# Editing a minibinder against a Bacteroidota antibiotic biosynthesis monooxygenase

Target, antibiotic biosynthesis monooxygenase: MLIRIAEVEIAADYLNAYKKILQEEAEATVRLEPGVITIFPMYQKENLNHIRILEIYANQEAYAAHLKTPHFLKYKTSTQKMVKSLKLVDMQALDADLMNKIFLKLKL

Starting binder: NKFKEKNYPILRILRRIIRKYSSKFSDEDAAELERLLDRAFRIVENADDGSEESERRYAAALEPLSKALFRVFHKLGYSDDQIIEILSQ

Structure prediction before any mutation:
Amino acid sequence: MLIRIAEVEIAADYLNAYKKILQEEAEATVRLEPGVITIFPMYQKENLNHIRILEIYANQEAYAAHLKTPHFLKYKTSTQKMVKSLKLVDMQALDADLMNKIFLKLKL
Amino acid sequence: NKFKEKNYPILRILRRIIRKYSSKFSDEDAAELERLLDRAFRIVENADDGSEESERRYAAALEPLSKALFRVFHKLGYSDDQIIEILSQ
């Protein structure tokens, strides 16, 4: 399991456009790619231009496939001038088995 | 047409990137990338607004272009993360 947090800073003039494009990308990824466990975009409450994206891939092959999808290519190229900074922070789960219990709580 | 307005800028960015690095490609790889890019441009040029068929044809053209782009940059020694950075420029 590969876990990453993308730390993204967005130029103020592009925030609404970027959020719409990112939402579309996240929805396409979850729908089309069973190997992508989550793409979960978030933003800082007190600094709306600071985006954090939790990314969880089943394995390295799922990550490599994700990078080659048309929808990822479109996202990357269409948001190119909107992004002021990007940092990809590799993460390790303290307890990967807990993830199943956490996601089950979203079901009613 | 909105399909063209959305997708021509994407393809122009990809063309700029491919040509920026083209001196490092083999002649064969450069020709393949240019051919795949030209196909994508023709699909966008002929696309109908709101057509599911146009969207499917475009996605089908982008997939081999993206695979070839990663394959060629990997041959040059770039990692996946480095290629993502190149696409963000």

Nothing was measured in the laboratory; all structures and effects on binding were computed predictions.

## 1. Ser66 to Asn and Lys67 to Gln

Binder Ser66 and Lys67 both rested against target Lys68, and the serine hydrogen-bonded to its backbone. The mutant came out far behind the starting binder in the prediction, so that design remained the parent sequence. No reliable binding arrangement emerged, and neither edit could be blamed individually.

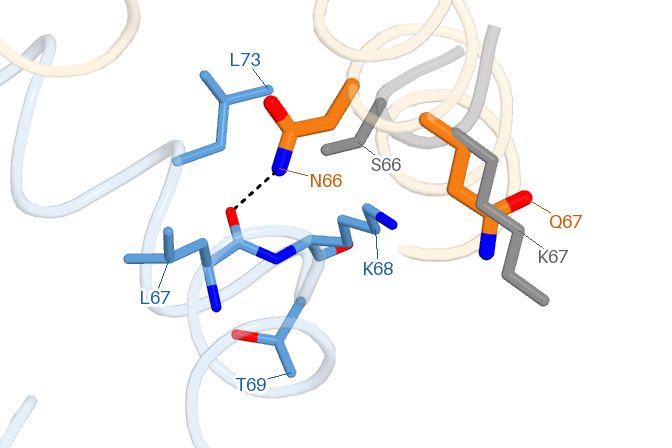
Ser66 to Asn and Lys67 to Gln, with old side chains gray, new ones orange, and target Leu67, Lys68, Thr69 and Leu73 blue. Each close-up shows one of several predicted models, with close polar atoms joined by dashes; only those that persist from model to model count as bonds in the text.

## 2. Glu63 to Asn

Binder Glu63 lay against target Pro70. The edit was predicted to weaken binding. The binder's placement was uncertain, but the shorter asparagine may have covered the proline ring less well.

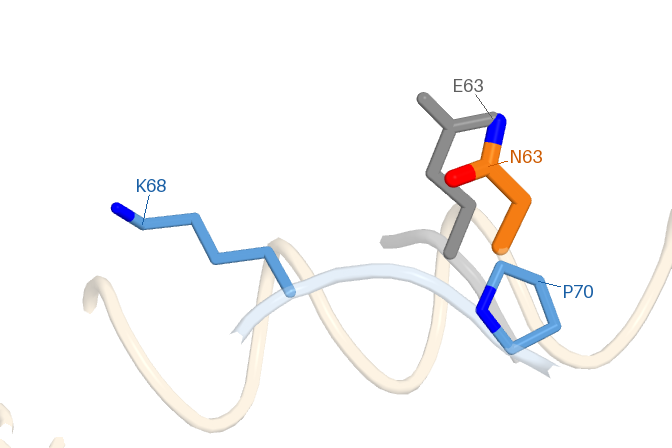
Glu63 to Asn beside target Lys68 and Pro70.

## 3. Arg16 to His and Leu62 to Lys

Binder Arg16 hydrogen-bonded to target Gln80, while Leu62 nestled against target Pro70 and Lys74. The mutant scored far below the parent sequence and gave no dependable structure. A positive charge beside Lys74 was a plausible cost, although losing the arginine could also have mattered.

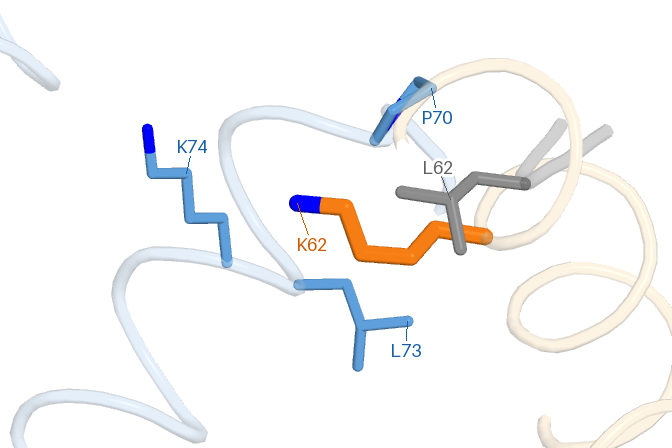
Leu62 to Lys near target Pro70, Leu73 and Lys74.

## 4. Leu62 to Ile

This edit moved the branch point of the binder side chain touching target Pro70 and Lys74. It was predicted to weaken binding greatly, and the complex could not be modelled with confidence. Since size and hydrophobicity were preserved, shape or leucine's greater preference for helices probably mattered.

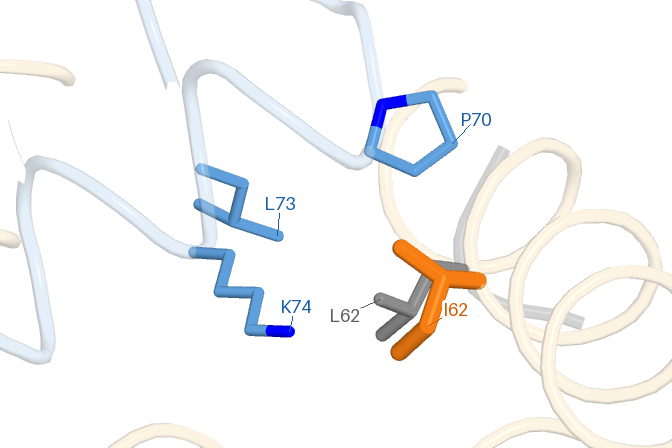
Leu62 to Ile near target Pro70, Leu73 and Lys74.

## 5. Asp80 to Met

Asp80, in the binder's fourth helix, touched target Leu67. With methionine there, the design came out far behind in the prediction. A nonpolar residue might have seemed a natural partner for leucine, and no trustworthy structure was available to explain the loss.

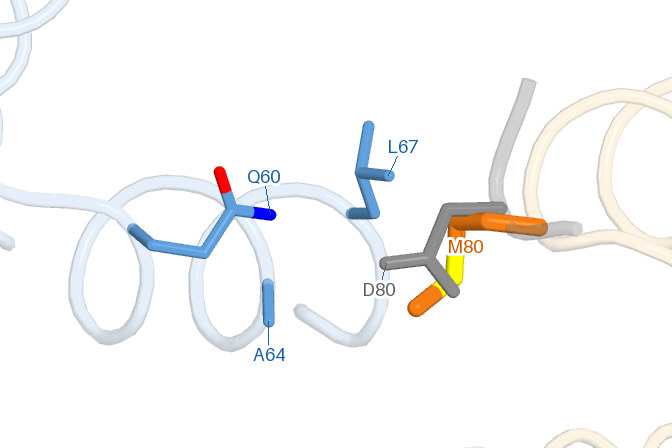
Asp80 to Met with target Gln60, Ala64 and Leu67.

## 6. Ile10 to Glu and Ser66 to Thr

Ile10, in the binder's first helix, contacted target Lys74 and Thr77; binder Ser66 hydrogen-bonded to the backbone of target Lys68. The mutant scored below the parent sequence. Its geometry was unresolved, leaving lost nonpolar contact and threonine's extra branch as possible causes.

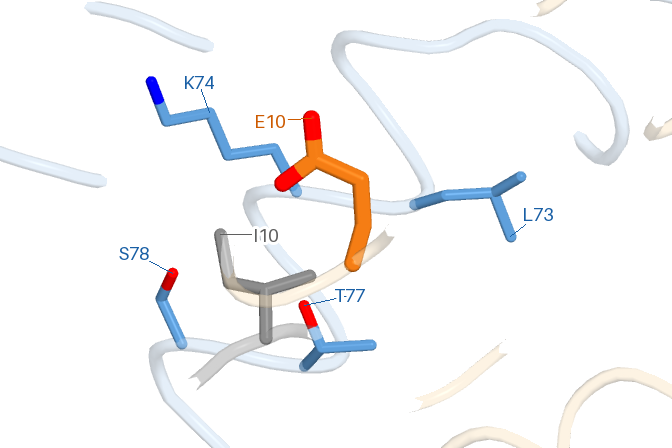
Ile10 to Glu with target Leu73, Lys74, Thr77 and Ser78.

## 7. Tyr58 to Val

Binder Tyr58 leaned on target Lys74. The mutant came out about level in the prediction and was not kept. Valine only grazed Lys74, while binder Ile13 gained contact with target Gln80. The aromatic ring therefore appeared dispensable.

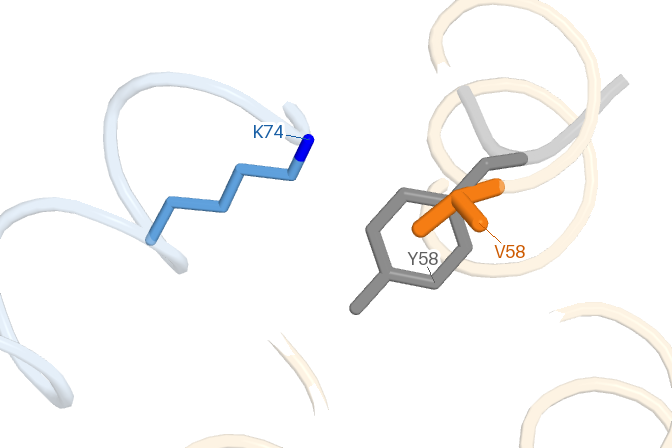
Tyr58 to Val beside target Lys74.

## 8. Ala59 to Asp

Ala59, in the binder's third helix, sat against target Pro70. The edit was predicted to strengthen binding greatly, and the mutant became the parent sequence.

Aspartate kept the proline contact and added a salt bridge to target Lys74. Binder Ile13 also reached target Gln80, but that had brought no benefit in mutant 7, so pairing the lysine's positive charge was the likelier reason.

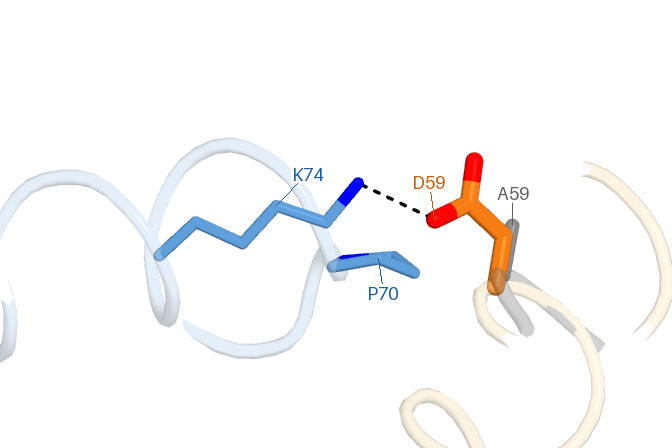
Ala59 to Asp with target Pro70 and Lys74.

## 9. Leu62 to Glu and Ser66 to Ile

Binder Leu62 touched target Pro70 and Lys74, and binder Ser66 hydrogen-bonded to the backbone of target Lys68. Editing both put the design far behind the parent sequence in the prediction.

The binder shifted. Glu62 retained only Pro70, while Ile66 met target Lys68, Pro70 and Leu73 without the hydrogen bond. Binder Ile10 traded target Ser78 for Leu73, and binder Ile13 and Leu14 lost target Gln80 and Leu73, respectively. The new nonpolar contacts apparently could not offset this disruption.

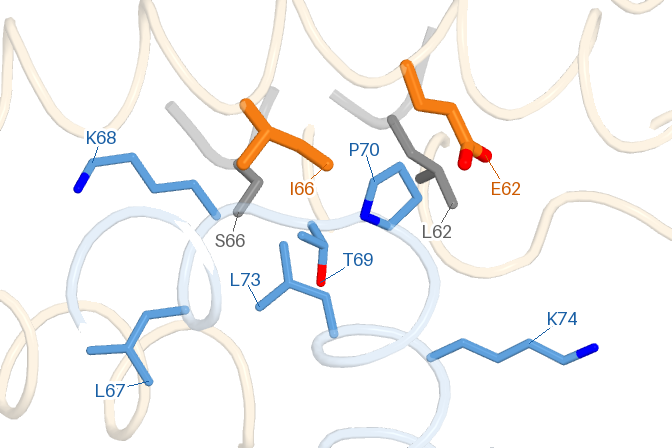
Leu62 to Glu and Ser66 to Ile with target residues including Lys68, Pro70, Leu73 and Lys74.

## 10. Leu62 to Met

An unbranched side chain replaced the binder leucine lying against target Pro70 and Lys74. The mutant scored far below the parent sequence, with no convincing placement on the target. Flexible methionine perhaps could not reproduce leucine's compact fit.

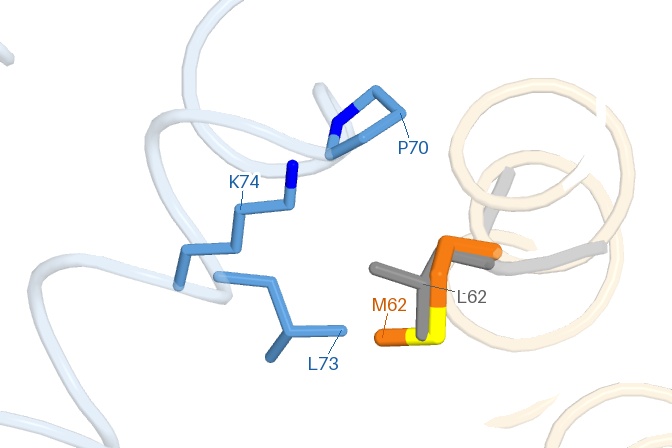
Leu62 to Met near target Pro70, Leu73 and Lys74.

## 11. Gln89 to Ile

The binder's terminal Gln89 hydrogen-bonded through its backbone to target Gln80. The mutant came out ahead in the prediction and was adopted as the parent sequence.

Ile89 merely brushed target Gln80 and Leu86, but the backbone of binder Leu87 now bonded to Gln80, and binder Asp81 and Ile84 reached target Leu88. Binder Ile13 and Ile84 lost target Gln80 and Lys76, respectively. The benefit may have come indirectly, from a resettling of the fourth helix.

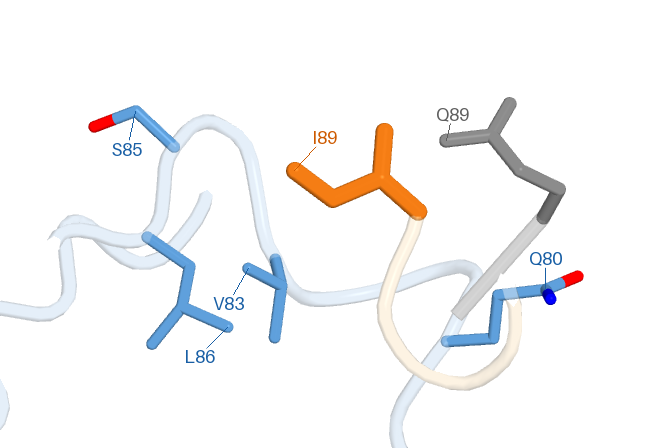
Gln89 to Ile with target Gln80, Val83, Ser85 and Leu86.

## 12. Leu62 to Phe

This edit put an aromatic ring where binder Leu62 met target Pro70 and Lys74. Predicted binding weakened sharply. No reliable complex was obtained, though the ring may have been too bulky for the space.

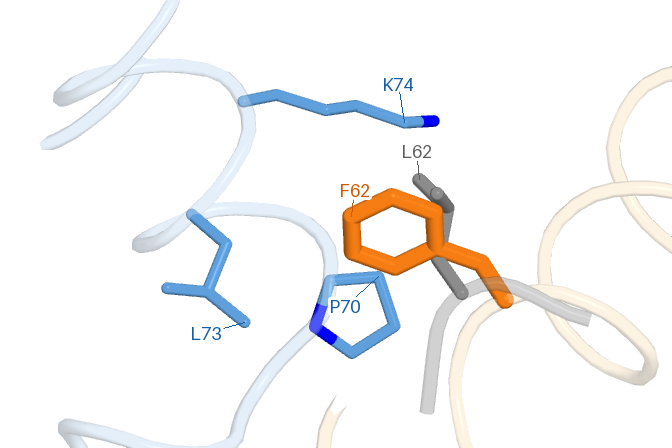
Leu62 to Phe near target Pro70, Leu73 and Lys74.

## 13. Leu62 to Asp and Glu63 to Tyr

Both original binder residues touched target Pro70, and Leu62 also met target Lys74. The mutant scored far below the parent sequence, and its contacts could not be assigned with confidence. Earlier mutants made the missing leucine a likely cause, but the tyrosine's effect was not isolated.

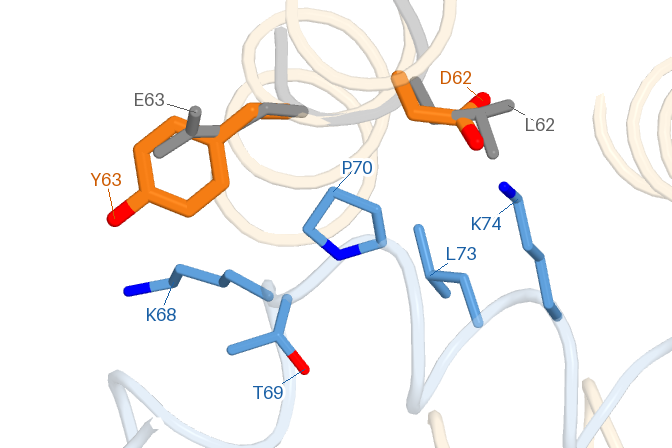
Leu62 to Asp and Glu63 to Tyr with target residues including Lys68, Pro70 and Lys74.

## 14. Leu62 to Ile

Isoleucine again replaced the leucine against target Pro70 and Lys74, now in a binder carrying Asp59 and Ile89. The prediction placed it far behind the parent sequence. Ile62 kept Pro70 but lost Lys74, which gained a salt bridge to binder Glu55. That ion pair seemed a poor substitute for leucine's fit against the lysine.

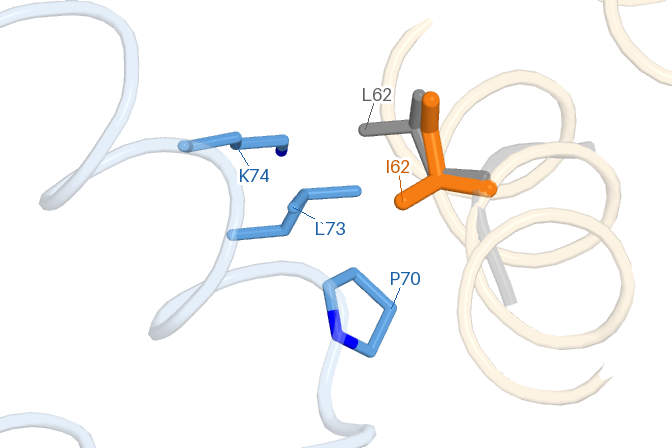
Leu62 to Ile with target Pro70, Leu73 and Lys74.

## 15. Leu87 to Gln

Binder Leu87 contacted target Leu73 and hydrogen-bonded through its backbone to target Gln80. The edit was predicted to weaken binding. Glutamine preserved the backbone bond but lost Leu73, suggesting that this patch preferred a nonpolar partner.

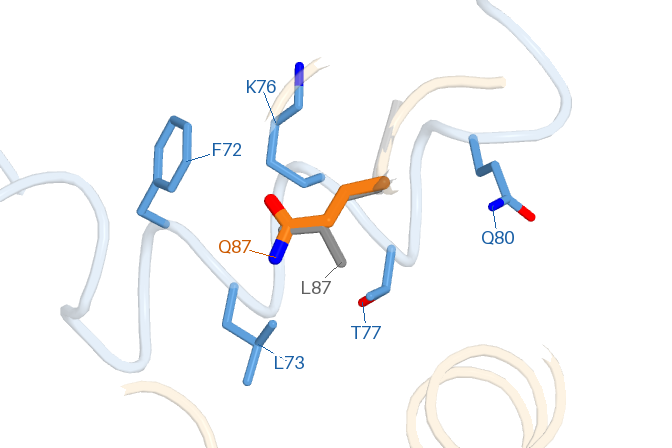
Leu87 to Gln with target residues including Leu73, Lys76 and Gln80.

## 16. Ile10 to Leu and Asp80 to Tyr

In the parent sequence, Ile10 touched target Lys74 and Ser78, and Asp80 touched target Leu67. The mutant scored far below it.

Leu10 met target Thr77 and Ser78, while Tyr80 lay against target Ala64 and Leu67 and hydrogen-bonded to Lys68. Binder Leu87 gained target Lys76, and the backbone bond to target Gln80 passed from Leu87 to Ile89. These contacts did not explain so large a loss.

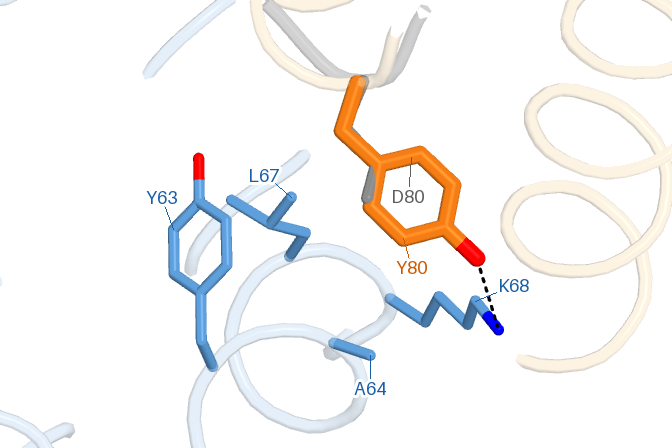
Asp80 to Tyr with target Tyr63, Ala64, Leu67 and Lys68.

## 17. Ile17 to Thr and Ile84 to Val

Binder Ile17 scarcely reached target Gln80, while binder Ile84 sat among target Leu67, Phe72 and Leu88. Together the edits were predicted to strengthen binding, and both entered the parent sequence.

Thr17 hydrogen-bonded to Gln80, and Val84 kept isoleucine's partners. Binder Ile13 moved from target Thr77 to Gln80, and binder Leu87 and Ile89 gained target Lys76 and Val83, respectively. Binder Ile10 lost target Lys74, and binder Glu63 lost target Pro70. Offering a hydroxyl to the glutamine plausibly helped, but neither edit was tested alone.

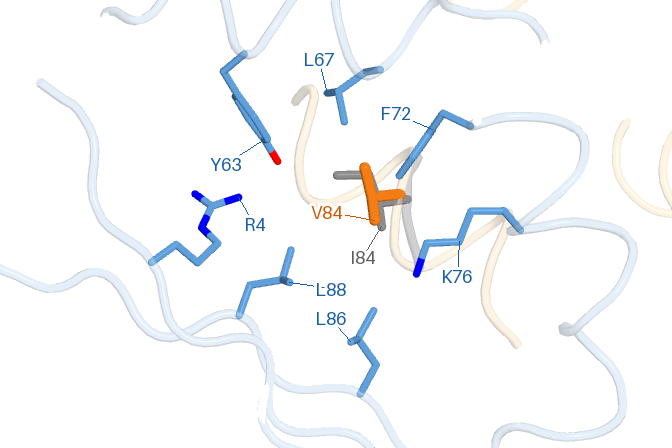
Ile84 to Val with target residues including Leu67, Phe72 and Leu88.

## 18. Phe70 to Glu

Binder Phe70 lay across target Leu67 and Lys68. The mutant came out far behind the parent sequence in the prediction. Glutamate formed a salt bridge with Lys68 but gave up Leu67, and binder Ser66 lost its hydrogen bond to the Lys68 backbone. The charge pair probably could not repay those losses.

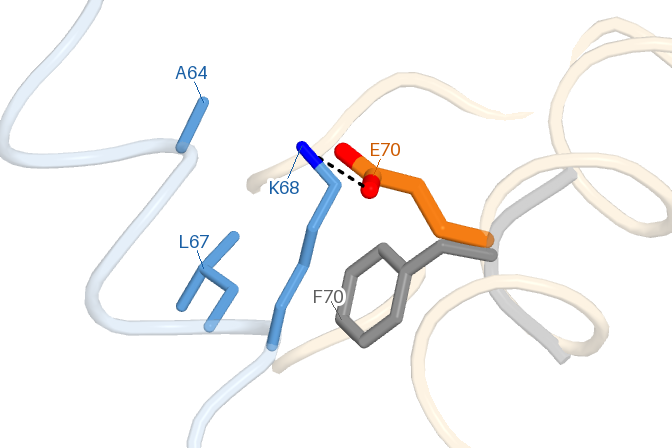
Phe70 to Glu with target Ala64, Leu67 and Lys68.

## What the predictions favored

The best design carried Ile17 to Thr, Ala59 to Asp, Ile84 to Val and Gln89 to Ile. It scored far above the starting binder, and its interface was modelled with confidence.

Final binder: NKFKEKNYPILRILRRTIRKYSSKFSDEDAAELERLLDRAFRIVENADDGSEESERRYDAALEPLSKALFRVFHKLGYSDDQIVEILSI

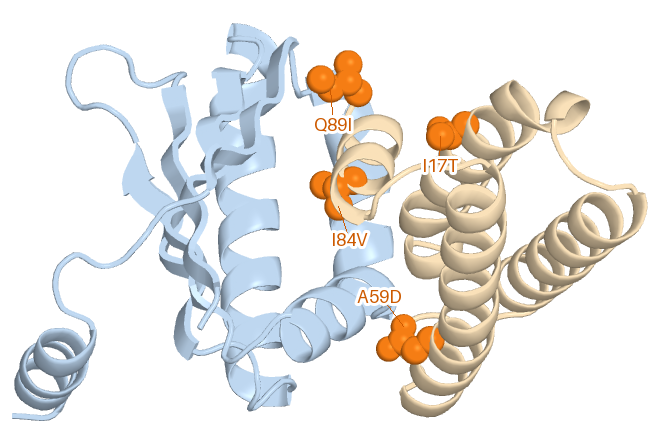
The final complex, with the target pale blue, the binder pale orange and side chains that differ from the start as orange spheres.

Along the binder's third helix, the predictions favored Asp59 paired with target Lys74, Leu62 fitted against target Pro70 and Lys74, and Phe70 covering target Leu67 and Lys68. Binder Ser66 supplied a hydrogen bond to the target backbone, although it was never edited alone.

Toward the binder's C terminus, they favored the small, acidic Asp80, nonpolar Leu87 against target Leu73, and Ile89 beside target Val83 and Ser85. Binder Val84, on the target's hydrophobic Leu67, Phe72 and Leu88, was favored jointly with polar Thr17, facing target Gln80. Binder Asp81 bonded to target Arg4 and Tyr63, and binder Ser88 to target Lys76, but neither was tested.

The predictions argued most consistently against replacing binder Leu62, even with another hydrophobic residue. They also disfavored methionine at binder position 80, asparagine at 63, glutamine at 87 and glutamate at 70. A new salt bridge was favored when it preserved existing nonpolar contact, as at position 59, and did not rescue mutants that gave such contact up.